Mutating a nanobody against an AraC family regulator

The starting design was a nanobody modelled against an AraC family transcriptional regulator from Bacillota. It lay across strands, loops and a helical stretch of the target, using all three of its CDR loops and part of its framework.

The target sequence, which may be one domain of the protein: MENDLLFFHELIGNCSVEKDSKIYTISPKFGKGTMQSFEVMPGAEIVYSNVHITTPIQKNIQCIDRFIEVTYCFHGRVNMLFSDQPEMIMSDHYISVFNGASHLKSCDFGEEPFVGVSVVAYLPQIINSLNIMLGTIAFDEDMDFQGLFTAGGCFIAPATKSVEHIFTELLLLPEQYRNYLMRIKVMELLLYLVGKMEYRTDFGISLFRKEEMNCNE

The starting nanobody: QWQLVESGGGLVQAGGSLRLSCTASGFTLRILKVGWYRQTAGNEREWVALIIGQFTFFYADSVKGRFTISRDNAKNTVYLQMNSLKPEDTAVYYCTARVYDPFDGSTKTYWGQGTPVTVSS

Backbone model:
Amino acid sequence: MENDLLFFHELIGNCSVEKDSKIYTISPKFGKGTMQSFEVMPGAEIVYSNVHITTPIQKNIQCIDRFIEVTYCFHGRVNMLFSDQPEMIMSDHYISVFNGASHLKSCDFGEEPFVGVSVVAYLPQIINSLNIMLGTIAFDEDMDFQGLFTAGGCFIAPATKSVEHIFTELLLLPEQYRNYLMRIKVMELLLYLVGKMEYRTDFGISLFRKEEMNCNE
Amino acid sequence: QWQLVESGGGLVQAGGSLRLSCTASGFTLRILKVGWYRQTAGNEREWVALIIGQFTFFYADSVKGRFTISRDNAKNTVYLQMNSLKPEDTAVYYCTARVYDPFDGSTKTYWGQGTPVTVSS
């Protein structure tokens, strides 16, 4: 959880700490704007991106953590090049789902600003946090979340009404209730994504294809 | 019925000022983002300014420092204050809004019909 911006590390020129968050300022080499990160609970953070990136970004990330990053685009366009899948385009009202298996090589944001909200979750910490919130052992890493965090690649699709609702509420949160509502919305999003039947219709592909355990490959 | 009505365009001398207004006629929907775009003949629409959420503002480099976007939630109106106008600012200006329905979580984008601005040298 010390690296809040896995795909954007090279973008960061400066970091400052506020009451409940960290604010990362974009390096002038690449553009301007900020990414504000909230540590919502052990194993989950929410990142608010308000950036205008004018220089294409090359990513060189070796990911050893098991994580998922879900991003909703409120405004902008991102062309993403991968080493192991076709080029993908994220635009207004789209959701993207990345995990540690994706091999993003570069991003091109085009001419307009990018405004998005990302939910980042890490195994195994997120499982424990969700079970604590539910007051019971409701989730198991191997049964409920394995496919979501280890399925290959990046998935991008138009957001459904349910997904738009979750991210719209995250954007418009009042400060007084922010922490509590953030926790609720993270749980809502993750349960939505774990629900396998809904993914077939909402994203156009299955995020929960079973795969052999290939730890340390 | 939600719709956007623009006003305030017209002819102005270089160095002058105009204020464009865009009024939403609709009730109870929250405004997620609002903005202004402009279009010259034979070209695609160019973004000019955006408000996203409550406090996030963006301006195109060509207008930064000269144009100011603002909104008045009580009047459901978005403004574009245009100062130090140049002949290059001549275009049809369009306002846009994306609104959020809290009952079902959906969003929808609306555009105005456009208001012409001519800046003479």

Residues are numbered sequentially along each chain, not by an antibody scheme. In the binder's CDR1, Arg30 and Leu32 rested against target Leu172, while Lys33 reached target Phe74, His75 and Asp92. CDR2 covered the strand surface around target Asn50, His75 and Val115. CDR3 met target His93 and the helical face bearing Glu164, His165, Thr168 and Glu169.

All structures and effects on binding described here came from computation, so they are presumably sensible estimates, but none was measured. Each candidate was compared with its parent, the best design up to that point, and its mutations were carried forward only if it improved on that parent.

The first candidate carried Arg98His in CDR3, and its predicted affinity was much lower. In the parent, the arginine lay against target His93, hydrogen-bonded to it and formed a salt bridge with target Glu164. Histidine is shorter and mostly uncharged, so it probably could not replace that bridge, although the candidate had no reliable binding pose to inspect.

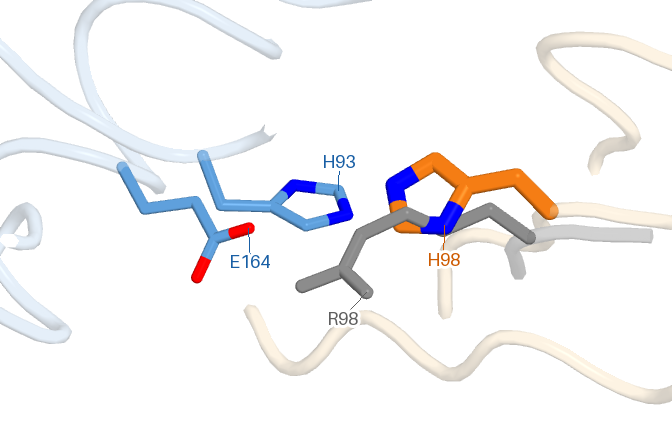
Arg98His beside target His93 and Glu164, with the old side chain in gray, the new one in orange and target residues in blue. The close-ups each come from a single predicted structure, whose polar contacts are dashed; the text counts only contacts that most of the models share.

Leu50Asp, in CDR2, was strongly disfavored by the calculation. The leucine had rested against target His75, and with aspartate the nanobody could not be placed with confidence. A likely reason is the cost of taking a charged group out of water to fill a site suited to a nonpolar one.

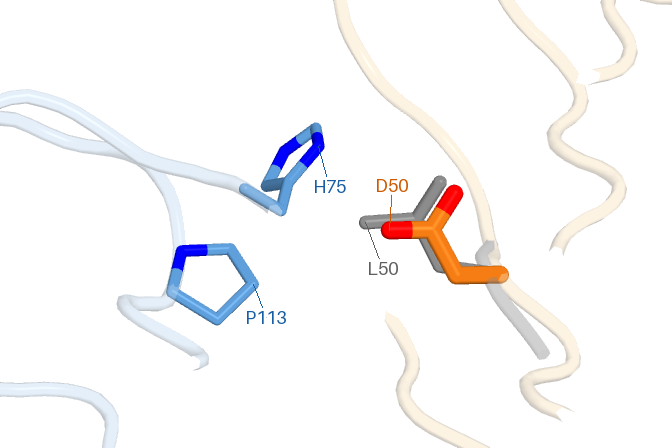
Leu50Asp, laid onto the parent's pose, with target His75 and Pro113.

Combining Lys33Leu in CDR1 with Leu50Arg in CDR2 was predicted to be very damaging. The lysine had formed hydrogen bonds to target His75 and the backbone of Phe74, plus a salt bridge to Asp92, none of which a leucine side chain can make. Arginine meanwhile put bulk and charge where binder Leu50 had met His75. No dependable complex emerged, and either mutation could have been responsible.

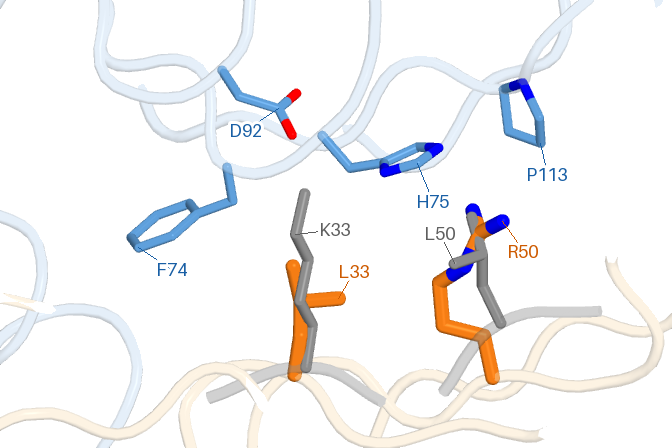
Lys33Leu and Leu50Arg with target Phe74, His75, Asp92 and Pro113.

Predicted affinity was lower for Phe58Glu in CDR2 together with Asp104Glu in CDR3. The phenylalanine had covered target Asn50, Val51, Pro113 and Val115, whereas the aspartate only grazed target Lys161. Placing a charge on that largely nonpolar patch seemed the likelier problem, but the pose was uncertain and the mutations were not tested separately.

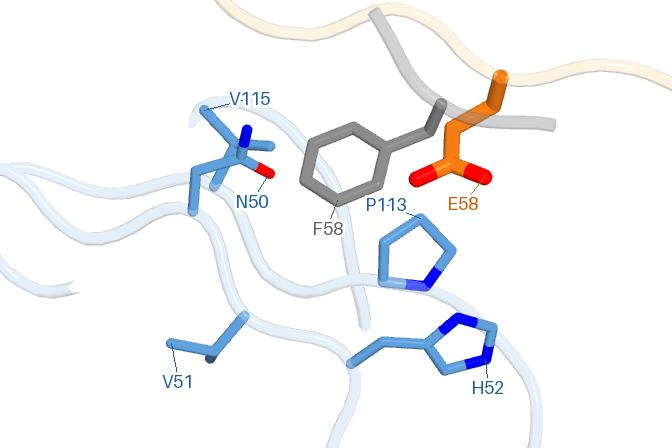
Phe58Glu with target Asn50, Val51, His52, Pro113 and Val115.

Arg30Leu in CDR1, paired with Ile52Leu in CDR2, gave a much lower predicted affinity. The arginine had touched target Leu172, and the isoleucine had sat against target His75 and Val115. The loss of a charge or the change in side-chain branching might have mattered, but without a trustworthy pose the cause stayed open.

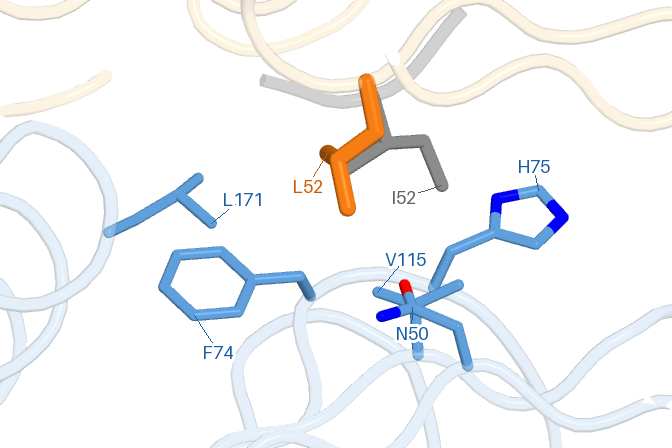
Ile52Leu with target Asn50, Phe74, His75, Val115 and Leu171.

Arg30Lys was predicted to be tolerated, with essentially no change. Lysine leaned on target Leu172 as arginine had, suggesting that either long, positive side chain could serve here. With no gain, the mutation was not kept.

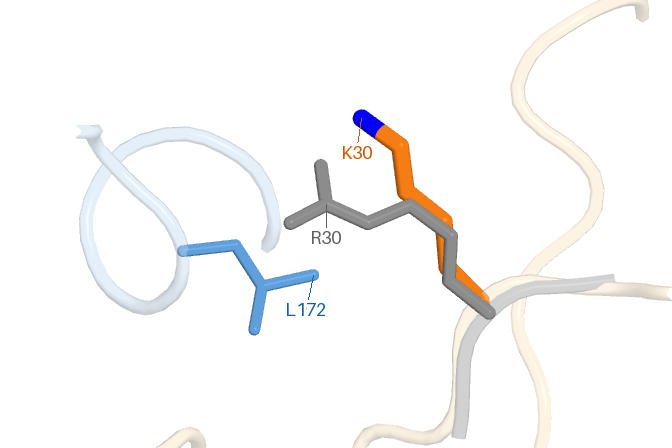
Arg30Lys beside target Leu172.

The CDR3 pair Arg98Tyr and Gly105Tyr was disfavored by the calculation. Binder Tyr98 still lay against target His93, but offered Glu164 a hydrogen bond in place of a salt bridge. Binder Tyr105 contacted target Lys161 and His165, where glycine had hardly reached the surface. Other contacts shifted too: binder Arg30 gained a salt bridge to target Glu169, while binder Lys33 and Tyr37 lost hydrogen bonds to target His75 and Glu112, respectively. The added contacts apparently did not make up for those lost.

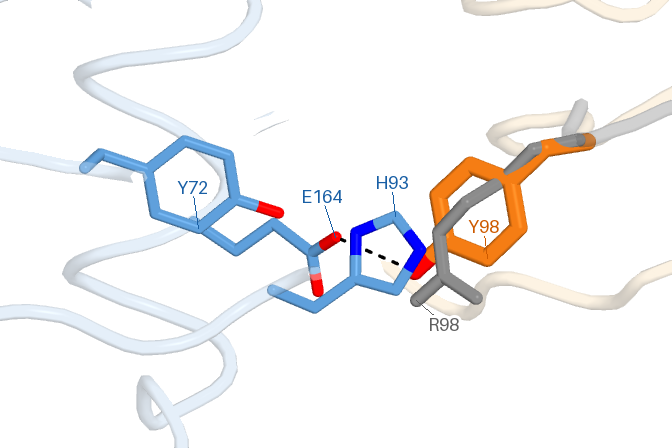
Arg98Tyr with target Tyr72, His93 and Glu164.

With Tyr100Arg in CDR3, predicted affinity was lower. The tyrosine had hydrogen-bonded to target His165 and Glu169 and rested on Thr168. Arginine exchanged all this for a salt bridge to Glu169, and binder Ile52 lost touch with target His75. Matching a nearby charge was seemingly worth less than engaging His165 and Thr168.

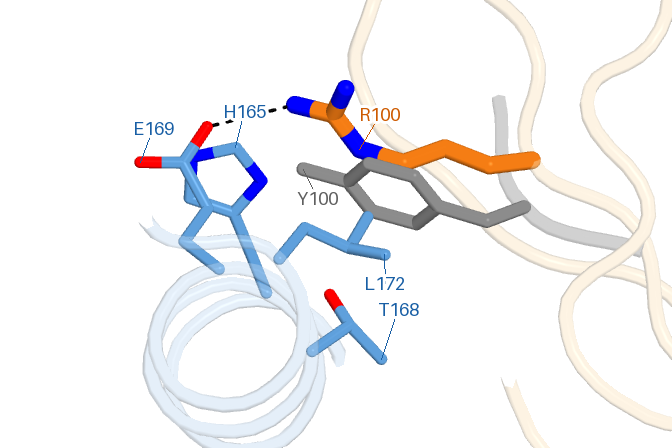
Tyr100Arg with target His165, Thr168, Glu169 and Leu172.

Arg98Gln was predicted to be damaging. Glutamine can donate hydrogen bonds, but it lacks the charge that arginine presented to target Glu164 while lying against His93. The binding pose was unresolved, though the outcome fitted a need for that salt bridge.

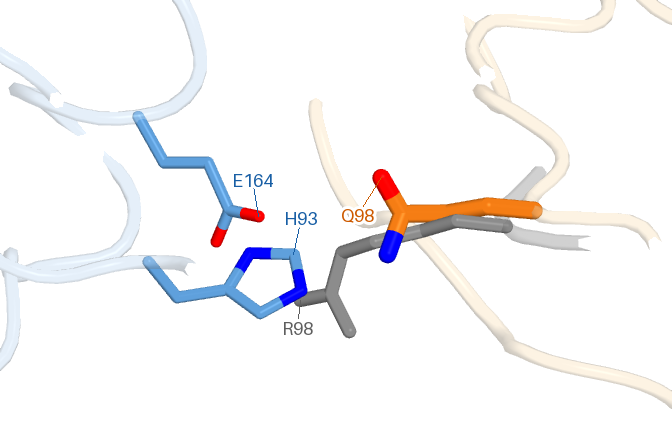
Arg98Gln with target His93 and Glu164.

Lys33Arg lowered predicted affinity sharply. The positive charge was preserved, yet the nanobody no longer settled into a credible pose. Lysine's compact tip had linked target Phe74, His75 and Asp92, and arginine's broad, flat end may not have fitted among them. A conservative mutation can be costly where geometry is tight.

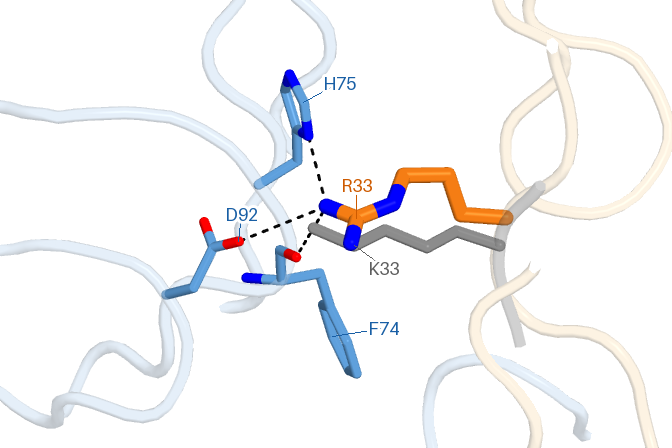
Lys33Arg with target Phe74, His75 and Asp92.

Thr56Ile, in CDR2, was predicted to be advantageous. Threonine had touched target Asn50 and hydrogen-bonded to it. Isoleucine gave up the bond, kept the contact and extended to target Val115, so better nonpolar packing was a plausible explanation. Elsewhere, binder Phe58 drew away from Val115, and binder Tyr100 lost its bond to target His165 while gaining contact with Leu172. This candidate replaced the starting design as the parent.

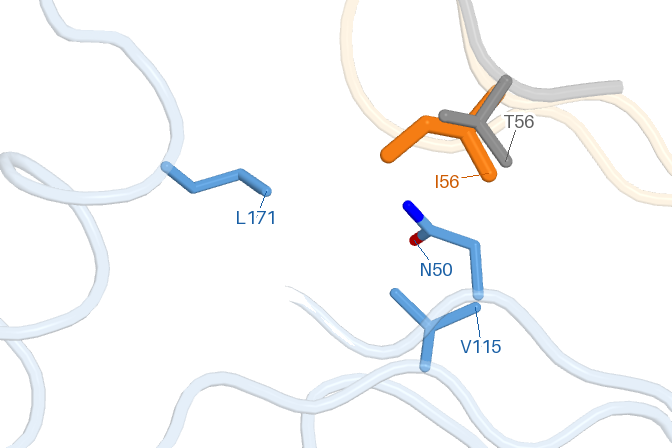
Thr56Ile with target Asn50, Val115 and Leu171.

Adding Ile52Val in CDR2 and Tyr100Glu in CDR3 gave a higher predicted affinity. The smaller valine stayed against target Val115 but let go of His75. The glutamate traded tyrosine's contact with target Leu172 for a hydrogen bond to His165 and contact with Thr168, despite lying near the like charge of Glu169. Binder Arg30 gained a salt bridge to Glu169, perhaps easing that repulsion, and binder Leu32 shifted from target Phe74 to Thr168. Neither mutation could be credited alone, and both passed into the new parent.

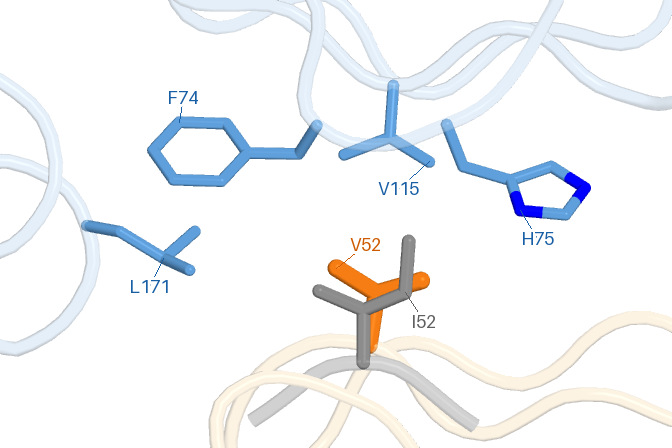
Ile52Val with target Phe74, His75, Val115 and Leu171.

Val52Tyr was heavily disfavored by the calculation. Valine had fitted against target Val115, and the much larger ring probably had too little room there. No convincing complex was obtained to confirm this.

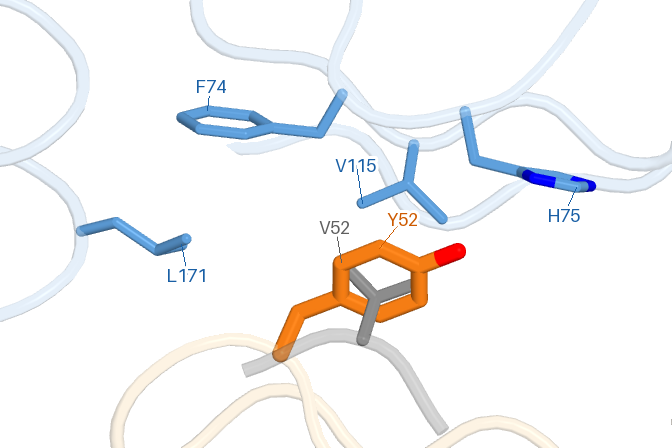
Val52Tyr with target Phe74, His75, Val115 and Leu171.

For Arg98Asn, predicted affinity was lower. Asparagine retained a hydrogen bond to target His93, but lost both the close packing against it and the salt bridge to Glu164. As with histidine, tyrosine and glutamine, the result suggested that this position needed arginine's combination of reach and charge.

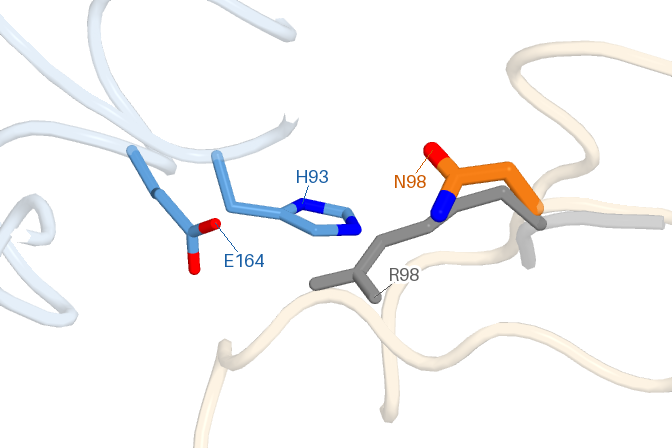
Arg98Asn with target His93 and Glu164.

Asp104Trp left predicted affinity about the same and was not retained. Tryptophan, like aspartate, only brushed target Lys161. Even a drastic change of chemistry appeared to matter little at the rim of the interface.

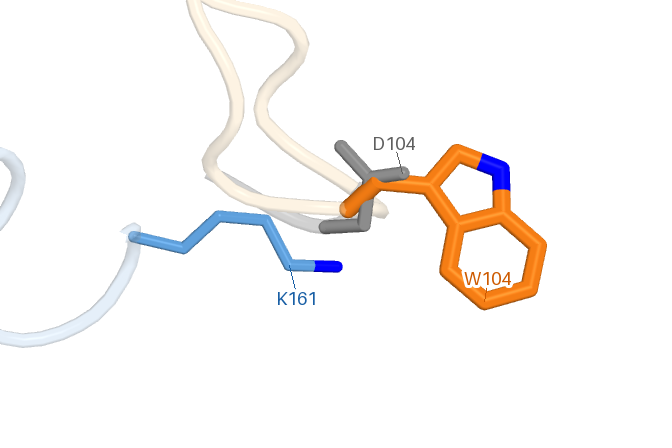
Asp104Trp beside target Lys161.

Ile56Gln in CDR2 with Thr107Arg in CDR3 was predicted to be severely damaging. Glutamine stayed against target Asn50 but lost Val115. Where threonine had touched and hydrogen-bonded to target Glu164, arginine formed a salt bridge with it and hydrogen bonds to target Tyr72 and Thr168. However, binder Leu32 lost contact with Thr168, and binder Glu100 lost its bond to target His165. The arginine may have disturbed its neighbors, or the loss at Val115 may have dominated.

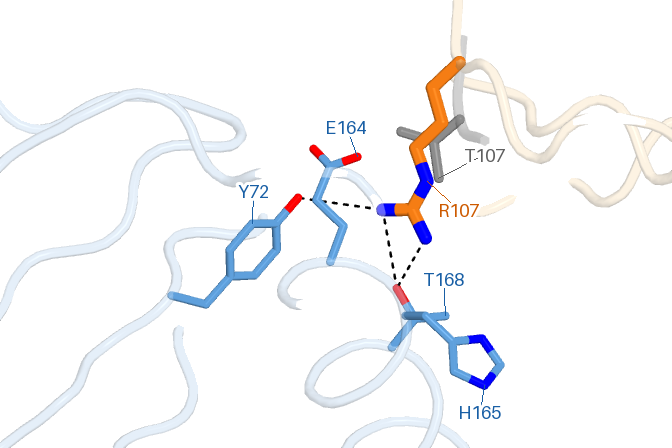
Thr107Arg with target Tyr72, Glu164, His165 and Thr168.

Arg30Tyr brought a large fall in predicted affinity. Tyrosine preserved the contact with target Leu172 but not the parent's salt bridge to Glu169. Together with the earlier tolerance of lysine, this pointed to a preference for positive charge beside the acidic helix.

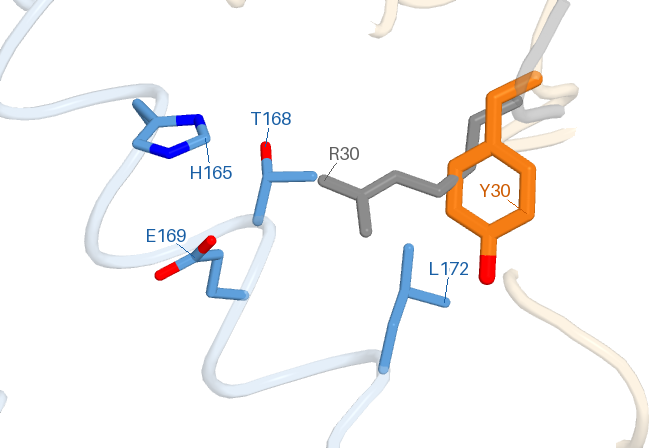
Arg30Tyr with target His165, Thr168, Glu169 and Leu172.

Phe58Asn was strongly favored by the calculation. In this parent, the ring had spread over target Asn50, Val51, His52, Pro113 and Val115. Asparagine covered less, resting on Pro113 and hydrogen-bonding to Asn50. Although binder Trp47 lost touch with target His52, binder Val52 now reached target Phe74 and Leu171, and binder Glu100 gained a hydrogen bond to target Thr168. A small, neutral amide may have let the surrounding interface settle more closely, without the charge that glutamate had brought to this position. The mutation was kept.

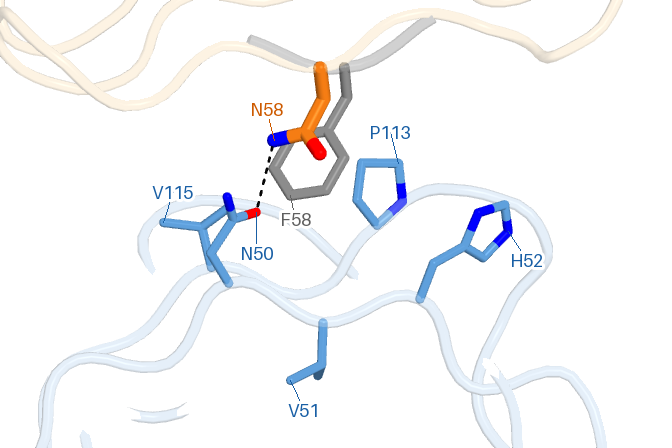
Phe58Asn with target Asn50, Val51, His52, Pro113 and Val115.

The best design overall thus carried Ile52Val, Thr56Ile, Phe58Asn and Tyr100Glu. Its predicted affinity was much higher than that of the starting design, and its interface was modelled with confidence.

Its sequence: QWQLVESGGGLVQAGGSLRLSCTASGFTLRILKVGWYRQTAGNEREWVALIVGQFIFNYADSVKGRFTISRDNAKNTVYLQMNSLKPEDTAVYYCTARVEDPFDGSTKTYWGQGTPVTVSS

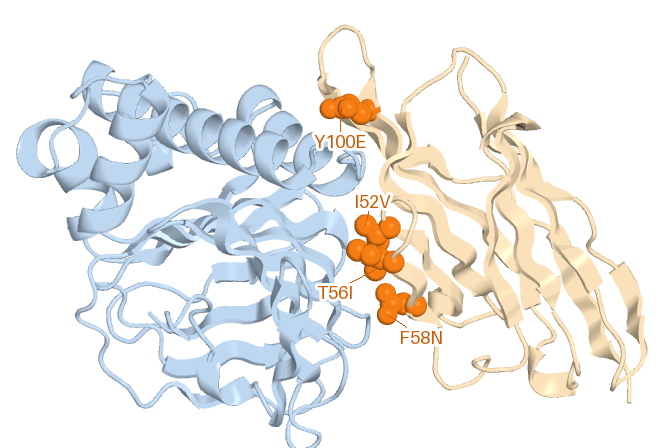
The whole final complex, with the target in pale blue, the binder in pale orange and the side chains that differ from the start as orange spheres.

Against this target, the predictions favored a binder with well-placed positive charges: Lys33 for target Phe74, His75 and Asp92, Arg98 for target His93 and Glu164, and arginine or lysine at position 30 beside target Glu169 and Leu172. Over the strands, they favored aliphatic side chains of modest size, with binder Leu50 on target His75 and binder Val52 and Ile56 around target Val115, alongside a neutral Asn58 bonded to target Asn50. On the helix, they favored a side chain at binder position 100 that engaged target His165 and Thr168, though Glu100 and Val52 were only introduced together. Framework Tyr37 and Trp47 supported the interface at the target loop holding Glu112 and Pro113, but were never varied.

The predictions argued against replacing binder Lys33 or Arg98, removing the positive charge at position 30, putting a charge at position 50, or placing a large ring at position 52 or arginine at position 100. Extra bulk at position 104 offered nothing. Overall, they favored side chains that fitted their own site and left room for their neighbors, even when that meant covering less of the target.